# Changing a nanobody against chorismate mutase

The target is chorismate mutase: MPDDIGVISMVTKAVRGAIKVEDNRAMLIQEASIRLMKELITRNSIAEMDVVSIIFSITKDLTRLNPATSLRSIGFHEIPLFCVQEAFIEGQHSRIIRVLLTFNADEEKTPQPVYLNGAEILRPDLTA

The starting nanobody, numbered sequentially along its chain: QVQLQESGGGLVQAGGSLRLSCAASGSISDALSLDWDRQAPGKQRELVATIYKDGDISYADSVKGRFTISRDNAKNTVYLQMNSLKPEDTAVYYCNALLKDSGGIWRVYWGQGTQVTVSS

In silico complex, binder last:
């Protein structure tokens, strides 16, 4: 019987990230969206062929640009992109873009989340 | 593996101009983004200018109208034309590129930086 030791199993994994946007301006939303995505894909060593989908959410006070549209600027034409409005909860943090990136990876990979530009307050447990 | 090397920095009087160059050891035509960042002593690195893959360009508010980013794909070079320089523009300037490596993995490649000093 052949031994399965050394066979690398690819599984579907997900990684989250968020960034706070300085103001509700289209260029700032674009810059923030791309900065967040650049950090996610590089920190997790993601190959383009392994990306399954990218889902953004935005708080309702960000109205000038769809973050998914921002990714077209960096050539993300073939990856399924979706953006939703974050559910409004009183006391929630303002001007937040969140992302859920779903990708295929080695079973042993530990996804590395990214929280930038003030969004670190959403996950204080990750700053220890 | 792409290597980036900045040049063109130096000492310049306020109101003057400099042109920075960033030479790449390989093709930058497929870069998802090409950036100039800067870092002043004791401050965080900040984005100065970006060319995106679709050709869109963005600038930090503090440099808009004074700085121009451009590229020459045939020479694998990115430029930053800096006009009307101010003492607050004093920093080490870095170029970087978001590219896929030979394995198809997205990576950011950084240059070593070039010092720009603007005297009053």
């Amino acid at each position: 019987m052949p031994d399965d030791i050394g066979v690398i199993s690819m599984v579907t994994k997900a990684v989250r990230g968020a960034i706070k946007v300085e103001d509700n301006r289209a260029m700032l939303i674009q810059e923030a969206s791309i900065r967040l995505m650049k950090e996610l894909i590089t920190r997790n060593s993601i190959a383009e062929m392994d990306v399954v989908s990218i889902i953004f959410s935005i708080t309702k006070d960000l109205t000038r640009l769809n973050p998914a549209t921002s990714l077209r600027s960096i050539g993300f034409h073939e990856i399924p992109l979706f953006c939703v409005q974050e559910a409004f909860i009183e006391g929630q943090h303002s001007r937040i873009i969140r992302v859920l990136l779903t990708f295929n990876a080695d079973e042993e990979k530990t996804p590395q989340p990214v929280y930038l530009n003030g969004a670190e307050i959403l996950r204080p447990d990750l700053t220890a | 593996q792409v290597q980036l090397q900045e040049s063109g920095g130096g000492l310049v009087q306020a109101g003057g101009s400099l042109r920075l160059s960033c030479a790449a050891s390989g093709s930058i035509s497929d870069a998802l983004s090409l950036d100039w960042d800067r870092q002043a002593p004791g401050k965080q690195r900040e984005l100065v200018a970006t060319i995106y893959k679709d050709g869109d360009i963005s600038y930090a508010d503090s440099v808009k109208g004074r700085f121009t980013i451009s590229r020459d794909n045939a020479k694998n070079t990115v430029y930053l034309q800096m006009n009307s320089l101010k003492p607050e523009d004093t920093a080490v300037y870095y170029c970087n590129a978001l590219l896929k490596d030979s394995g198809g993995i997205w990576r950011v490649y950084w240059g070593q930086g070039t010092q720009v000093t603007v005297s009053s």

Nothing here is measured in the laboratory: structures and binding effects alike are computational predictions.

## V108T

Q: What happens when V108 in the binder's CDR3 becomes threonine?

A: The mutant ranks higher than the start and becomes the working design. Valine packs against target T42, while threonine only grazes it, so the contacts do not explain the gain. A polar side chain of similar size may suit this spot.

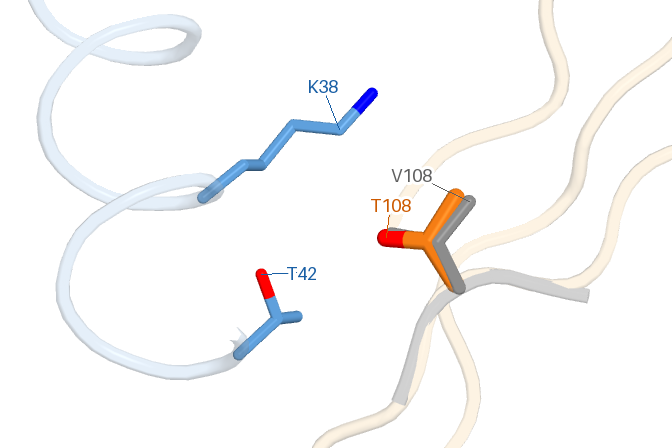
V108T near target K38 and T42, with the old side chain gray, the new one orange and target residues blue. In every panel, a dashed line is a polar contact in that particular model; the text counts only contacts that most of the models share.

## S58M and G104H

Q: How does the binder fare with methionine at 58 in CDR2 and histidine at 104 in CDR3?

A: It scores far below the working design. M58 packs on target M27 and E31, where serine only brushed M27, and H104 keeps glycine's backbone hydrogen bond to target E48. Neither contact explains the drop, though the loop may need glycine's flexibility.

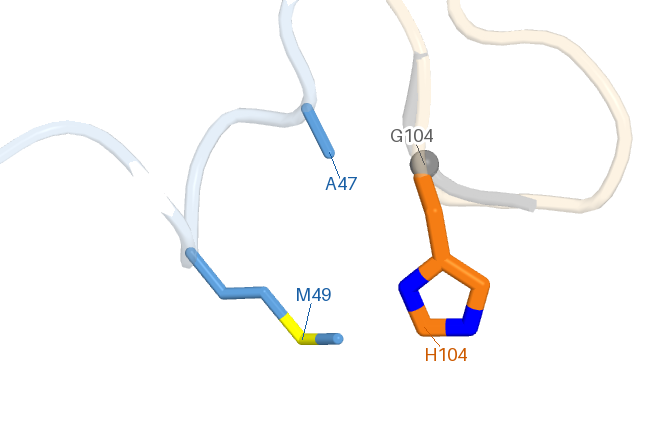
G104H beside target A47 and M49.

## D54Y and L98K

Q: What follows from D54Y in CDR2 together with L98K in CDR3?

A: The pair is computed to be strongly unfavorable, and the mutant has no reliable placement on the target. In the working design, D54 hydrogen-bonds to target S73 and L98 rests against target K38. Tyrosine may crowd the first site, or lysine may repel K38.

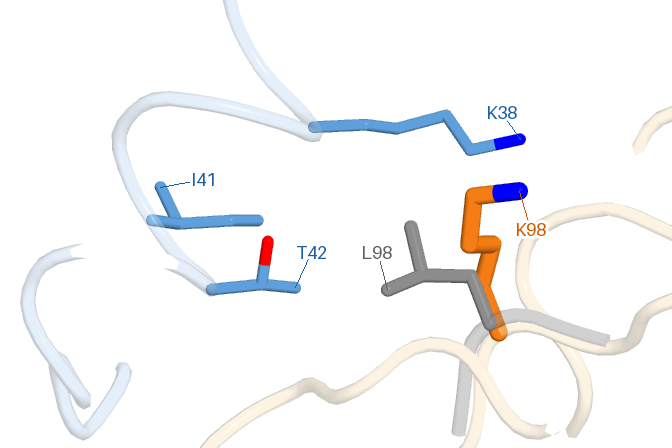
L98K overlaid on the earlier design's pose, with target K38, I41 and T42.

## D56N and G104W

Q: What about asparagine at 56 in CDR2 with tryptophan at 104?

A: This mutant ranks far lower. N56 skims target Q30 and S73 just as aspartate does, the backbone bond from 104 to target E48 survives, and binder L32 gains packing on target F76. The contacts show no cause, but both mutants that replace G104 fall sharply, making it the likelier suspect.

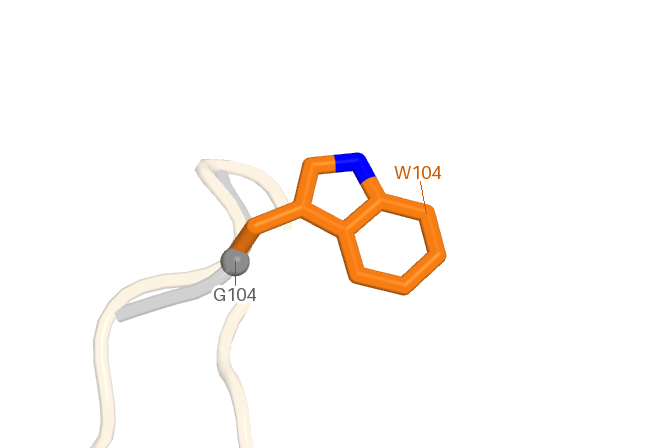
G104W, with no target residue close enough to draw.

## D35E

Q: Does it matter if the acidic side chain at 35 in CDR1 grows by one carbon?

A: Yes, the change is computed to be unfavorable. E35 keeps aspartate's salt bridge to target K38, and binder L32 adds packing on target F76. Since the charge is unchanged, the shorter side chain probably fits the space better.

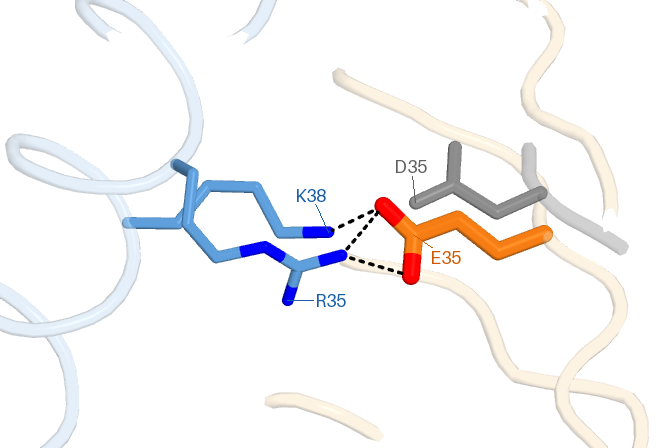
D35E with target R35 and K38.

## Y52T

Q: How does threonine compare with tyrosine at 52 in CDR2?

A: Threonine scores below tyrosine. Y52 packs on target I34 and S73, whereas T52 touches S73 and I74 and hydrogen-bonds to the S73 backbone. The I34 contact goes, as does a hydrogen bond from binder D54 to S73. The new bond apparently cannot make up for the ring.

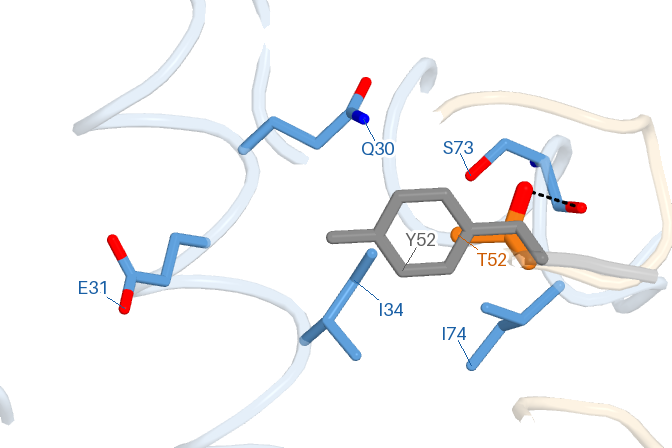
Y52T among target Q30, E31, I34, S73 and I74.

## D56S and S58Y

Q: What do serine at 56 and tyrosine at 58 do together in CDR2?

A: The mutant ranks higher, and both changes join V108T in the working design. S56 hydrogen-bonds to target Q30, which aspartate hardly reached. Y58 packs on target E31, where serine only brushed M27. Either contact could help, as could removing a negative charge near this acidic stretch of helix.

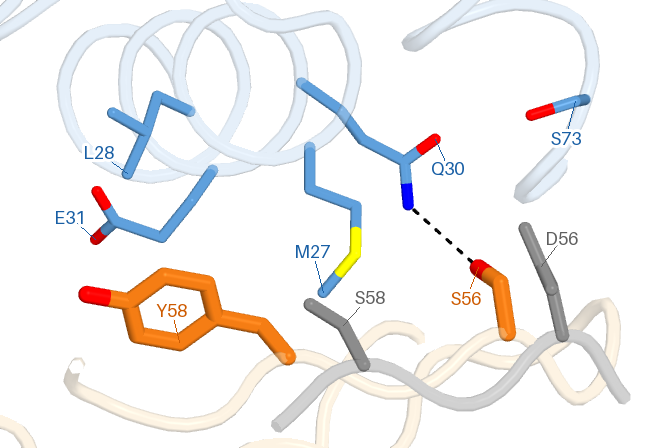
S58Y and D56S facing target M27, L28, Q30, E31 and S73.

## S56D and Y59G

Q: What if 56 returns to aspartate while Y59 in CDR2 becomes glycine?

A: The mutant ranks about level, so the working design stays. D56 hydrogen-bonds to target Q30, as serine does, and also to S73. Y59 has no consistent target contact, and glycine only skims target M27. This hints that Y58 matters more than S56, although Y59G clouds the comparison.

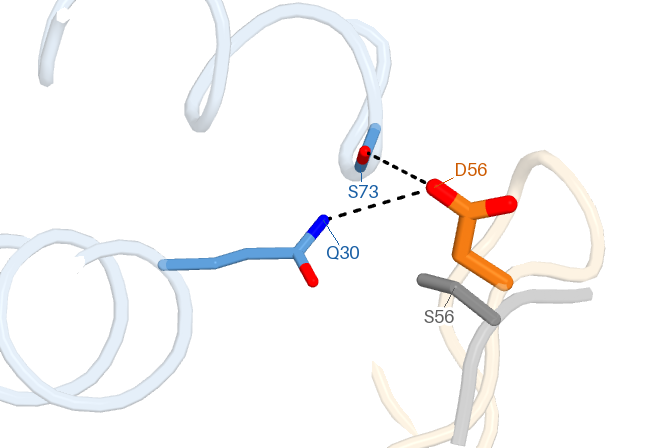
S56D with target Q30 and S73.

## S33D and Y52L

Q: How does aspartate at 33 in CDR1 combine with leucine at 52?

A: The combination scores far below the working design. D33 forms a salt bridge with target K38, which serine scarcely touched, and L52 retains tyrosine's packing on target I34 and I74. Binder K64 also no longer sits near the like-charged target R25. These promising contacts leave the loss unexplained.

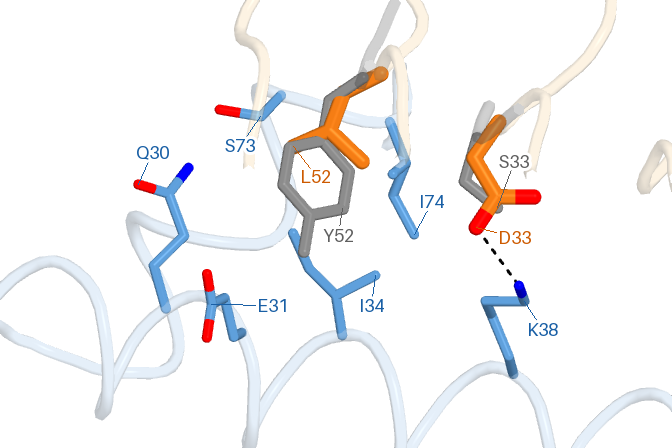
Y52L and S33D near target I34, K38, S73 and I74.

## S33F and D54L

Q: What comes of two hydrophobic side chains, phenylalanine at 33 and leucine at 54?

A: Together they are computed to be highly unfavorable. F33 adds packing on target I34 and K38. L54 packs on target S73 and I74 but lacks aspartate's hydrogen bond to S73. That lost bond, or crowding at 33, may outweigh the extra contact.

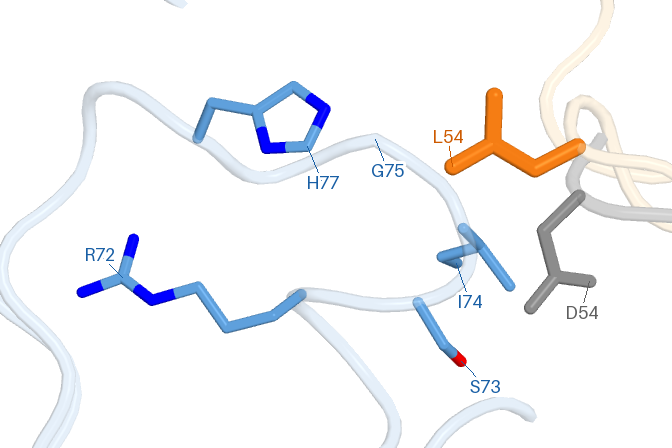
D54L beside target R72, S73, I74 and G75.

## S33K and N96K

Q: How do lysines at 33 in CDR1 and 96 in CDR3 affect the design?

A: The mutant ranks much lower, and its position on the target is uncertain. In the working design, S33 lies at the edge of target K38 and N96 hydrogen-bonds to it. Two more positive charges here plausibly repel that lysine.

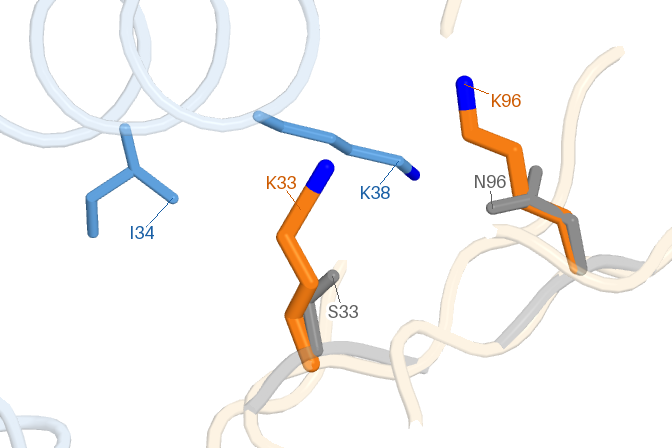
S33K and N96K overlaid on the earlier design's pose, with target I34 and K38.

## R107K

Q: What is the effect of exchanging arginine for lysine at 107 in CDR3?

A: The change is computed to be roughly neutral and is not kept. Both side chains are positive and only graze target T42. Binder K53 loses its packing on target I74, at no evident cost.

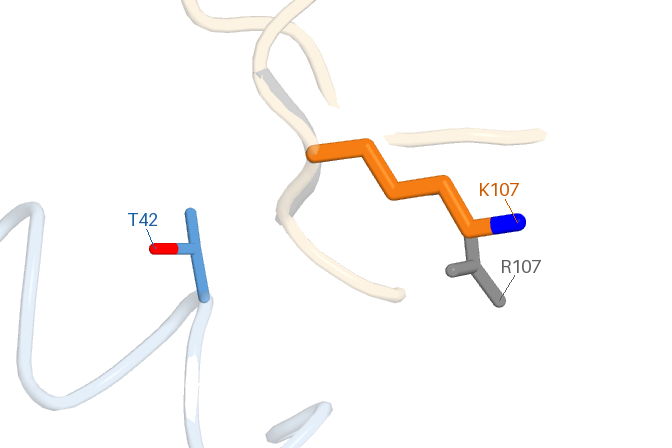
R107K near target T42.

## L32Q and Y52P

Q: Where does a mutant with glutamine at 32 in CDR1 and proline at 52 land?

A: It scores below the working design. Q32 keeps leucine's contact with target I74 but loses F76. P52 packs on target S73 instead of I34 and I74, and binder D54 again loses its hydrogen bond to S73. Binder W106 gains packing on target A47 and I79, apparently too little to compensate.

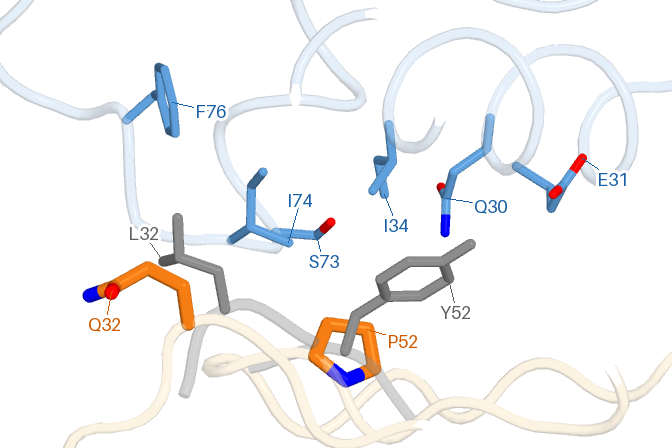
Y52P and L32Q with target I34, S73, I74 and F76.

## S33R and S56R

Q: What happens with arginine at both 33 in CDR1 and 56 in CDR2?

A: The pair is computed to be very unfavorable, and no dependable binding arrangement emerges. The serines they replace graze target K38 and hydrogen-bond to target Q30, respectively. Acidic, aromatic and basic replacements at 33 all accompany large drops, which suggests a size limit, though none is tested alone.

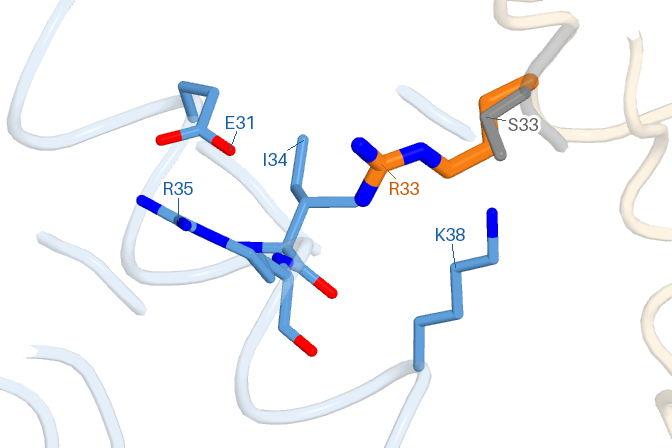
S33R overlaid on the earlier design's pose, with target E31, I34, R35 and K38.

## L32P and K53R

Q: How does proline at 32 in CDR1 fare alongside arginine at 53 in CDR2?

A: The mutant scores about even with the working design, which stays. P32 preserves leucine's packing on target I74 and F76, and R53 extends lysine's I74 contact to target G75. Keeping nonpolar contact with this patch may be enough.

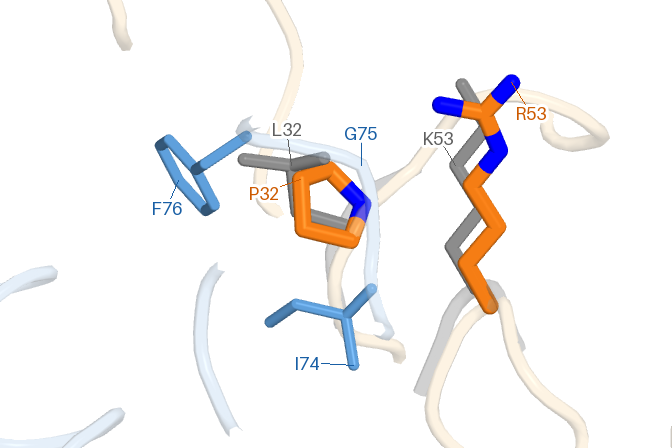
L32P and K53R against target I74, G75 and F76.

## T108Y

Q: What does tyrosine do in place of threonine at 108 in CDR3?

A: It ranks about the same and is not adopted. T108 now packs on target K38; tyrosine adds E39 and T42, with a hydrogen bond to E39. However, the backbone bonds from binder G104 to target E48 and binder W106 to target I46 disappear. The gains and losses may cancel.

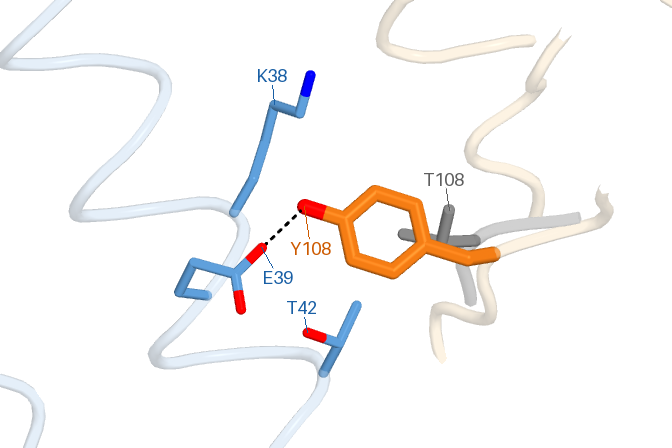
T108Y with target K38, E39 and T42.

## K53L and R107K

Q: What results from leucine at 53 in CDR2 with lysine at 107 in CDR3?

A: This mutant scores above the working design, and both changes are kept. L53 packs on target I74, as lysine does, and makes a backbone hydrogen bond to target S73. K107 still only grazes target T42, and binder K64 is no longer close to target R25. Because R107K alone is neutral, K53L probably supplies the gain, perhaps by matching nonpolar I74 better.

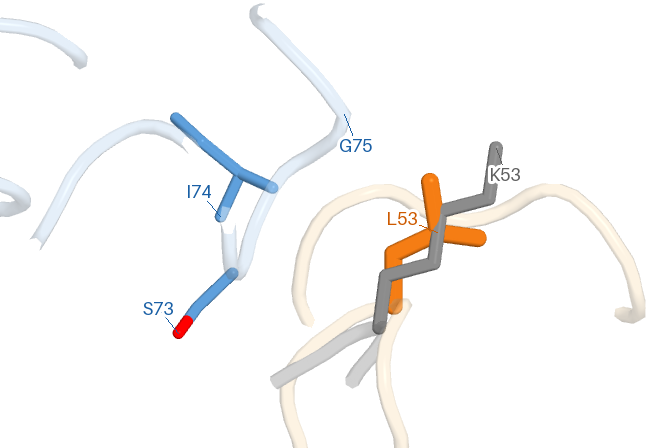
K53L beside target S73, I74 and G75.

## The resulting design

The best design carries K53L, D56S, S58Y, R107K and V108T. It ranks far higher than the start, and its interface is predicted with confidence.

Its sequence is: QVQLQESGGGLVQAGGSLRLSCAASGSISDALSLDWDRQAPGKQRELVATIYLDGSIYYADSVKGRFTISRDNAKNTVYLQMNSLKPEDTAVYYCNALLKDSGGIWKTYWGQGTQVTVSS

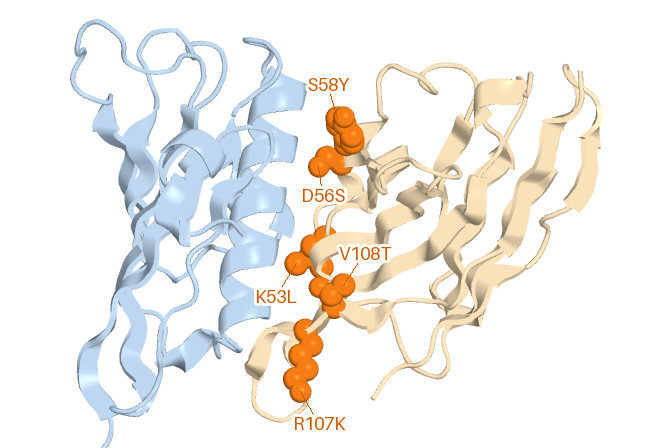
The final complex, with the target pale blue, the binder pale orange and side chains that differ from the start as orange spheres.

## What this target wants from a binder

Around target K38, the predictions favor a short acid at binder 35, with N96 hydrogen-bonding and L98 and T108 packing alongside. Added positive charge nearby and larger side chains at 33 appear best avoided.

At target I34, S73 and I74, they favor tyrosine at binder 52, leucine at 53 and the hydrogen-bonding D54, with nonpolar contact from 32. Binder Y58 covers target M27 and E31, while framework D61 pairs with target R25.

In CDR3, binder W106 packs among target I41, I46, V51 and F76, and K100 forms a salt bridge with target E48; neither is varied here. Glycine looks the safest choice at binder 104, whose backbone also bonds to E48. Throughout, the predictions favor keeping this fit over adding bulk, since extra contacts often bring no gain.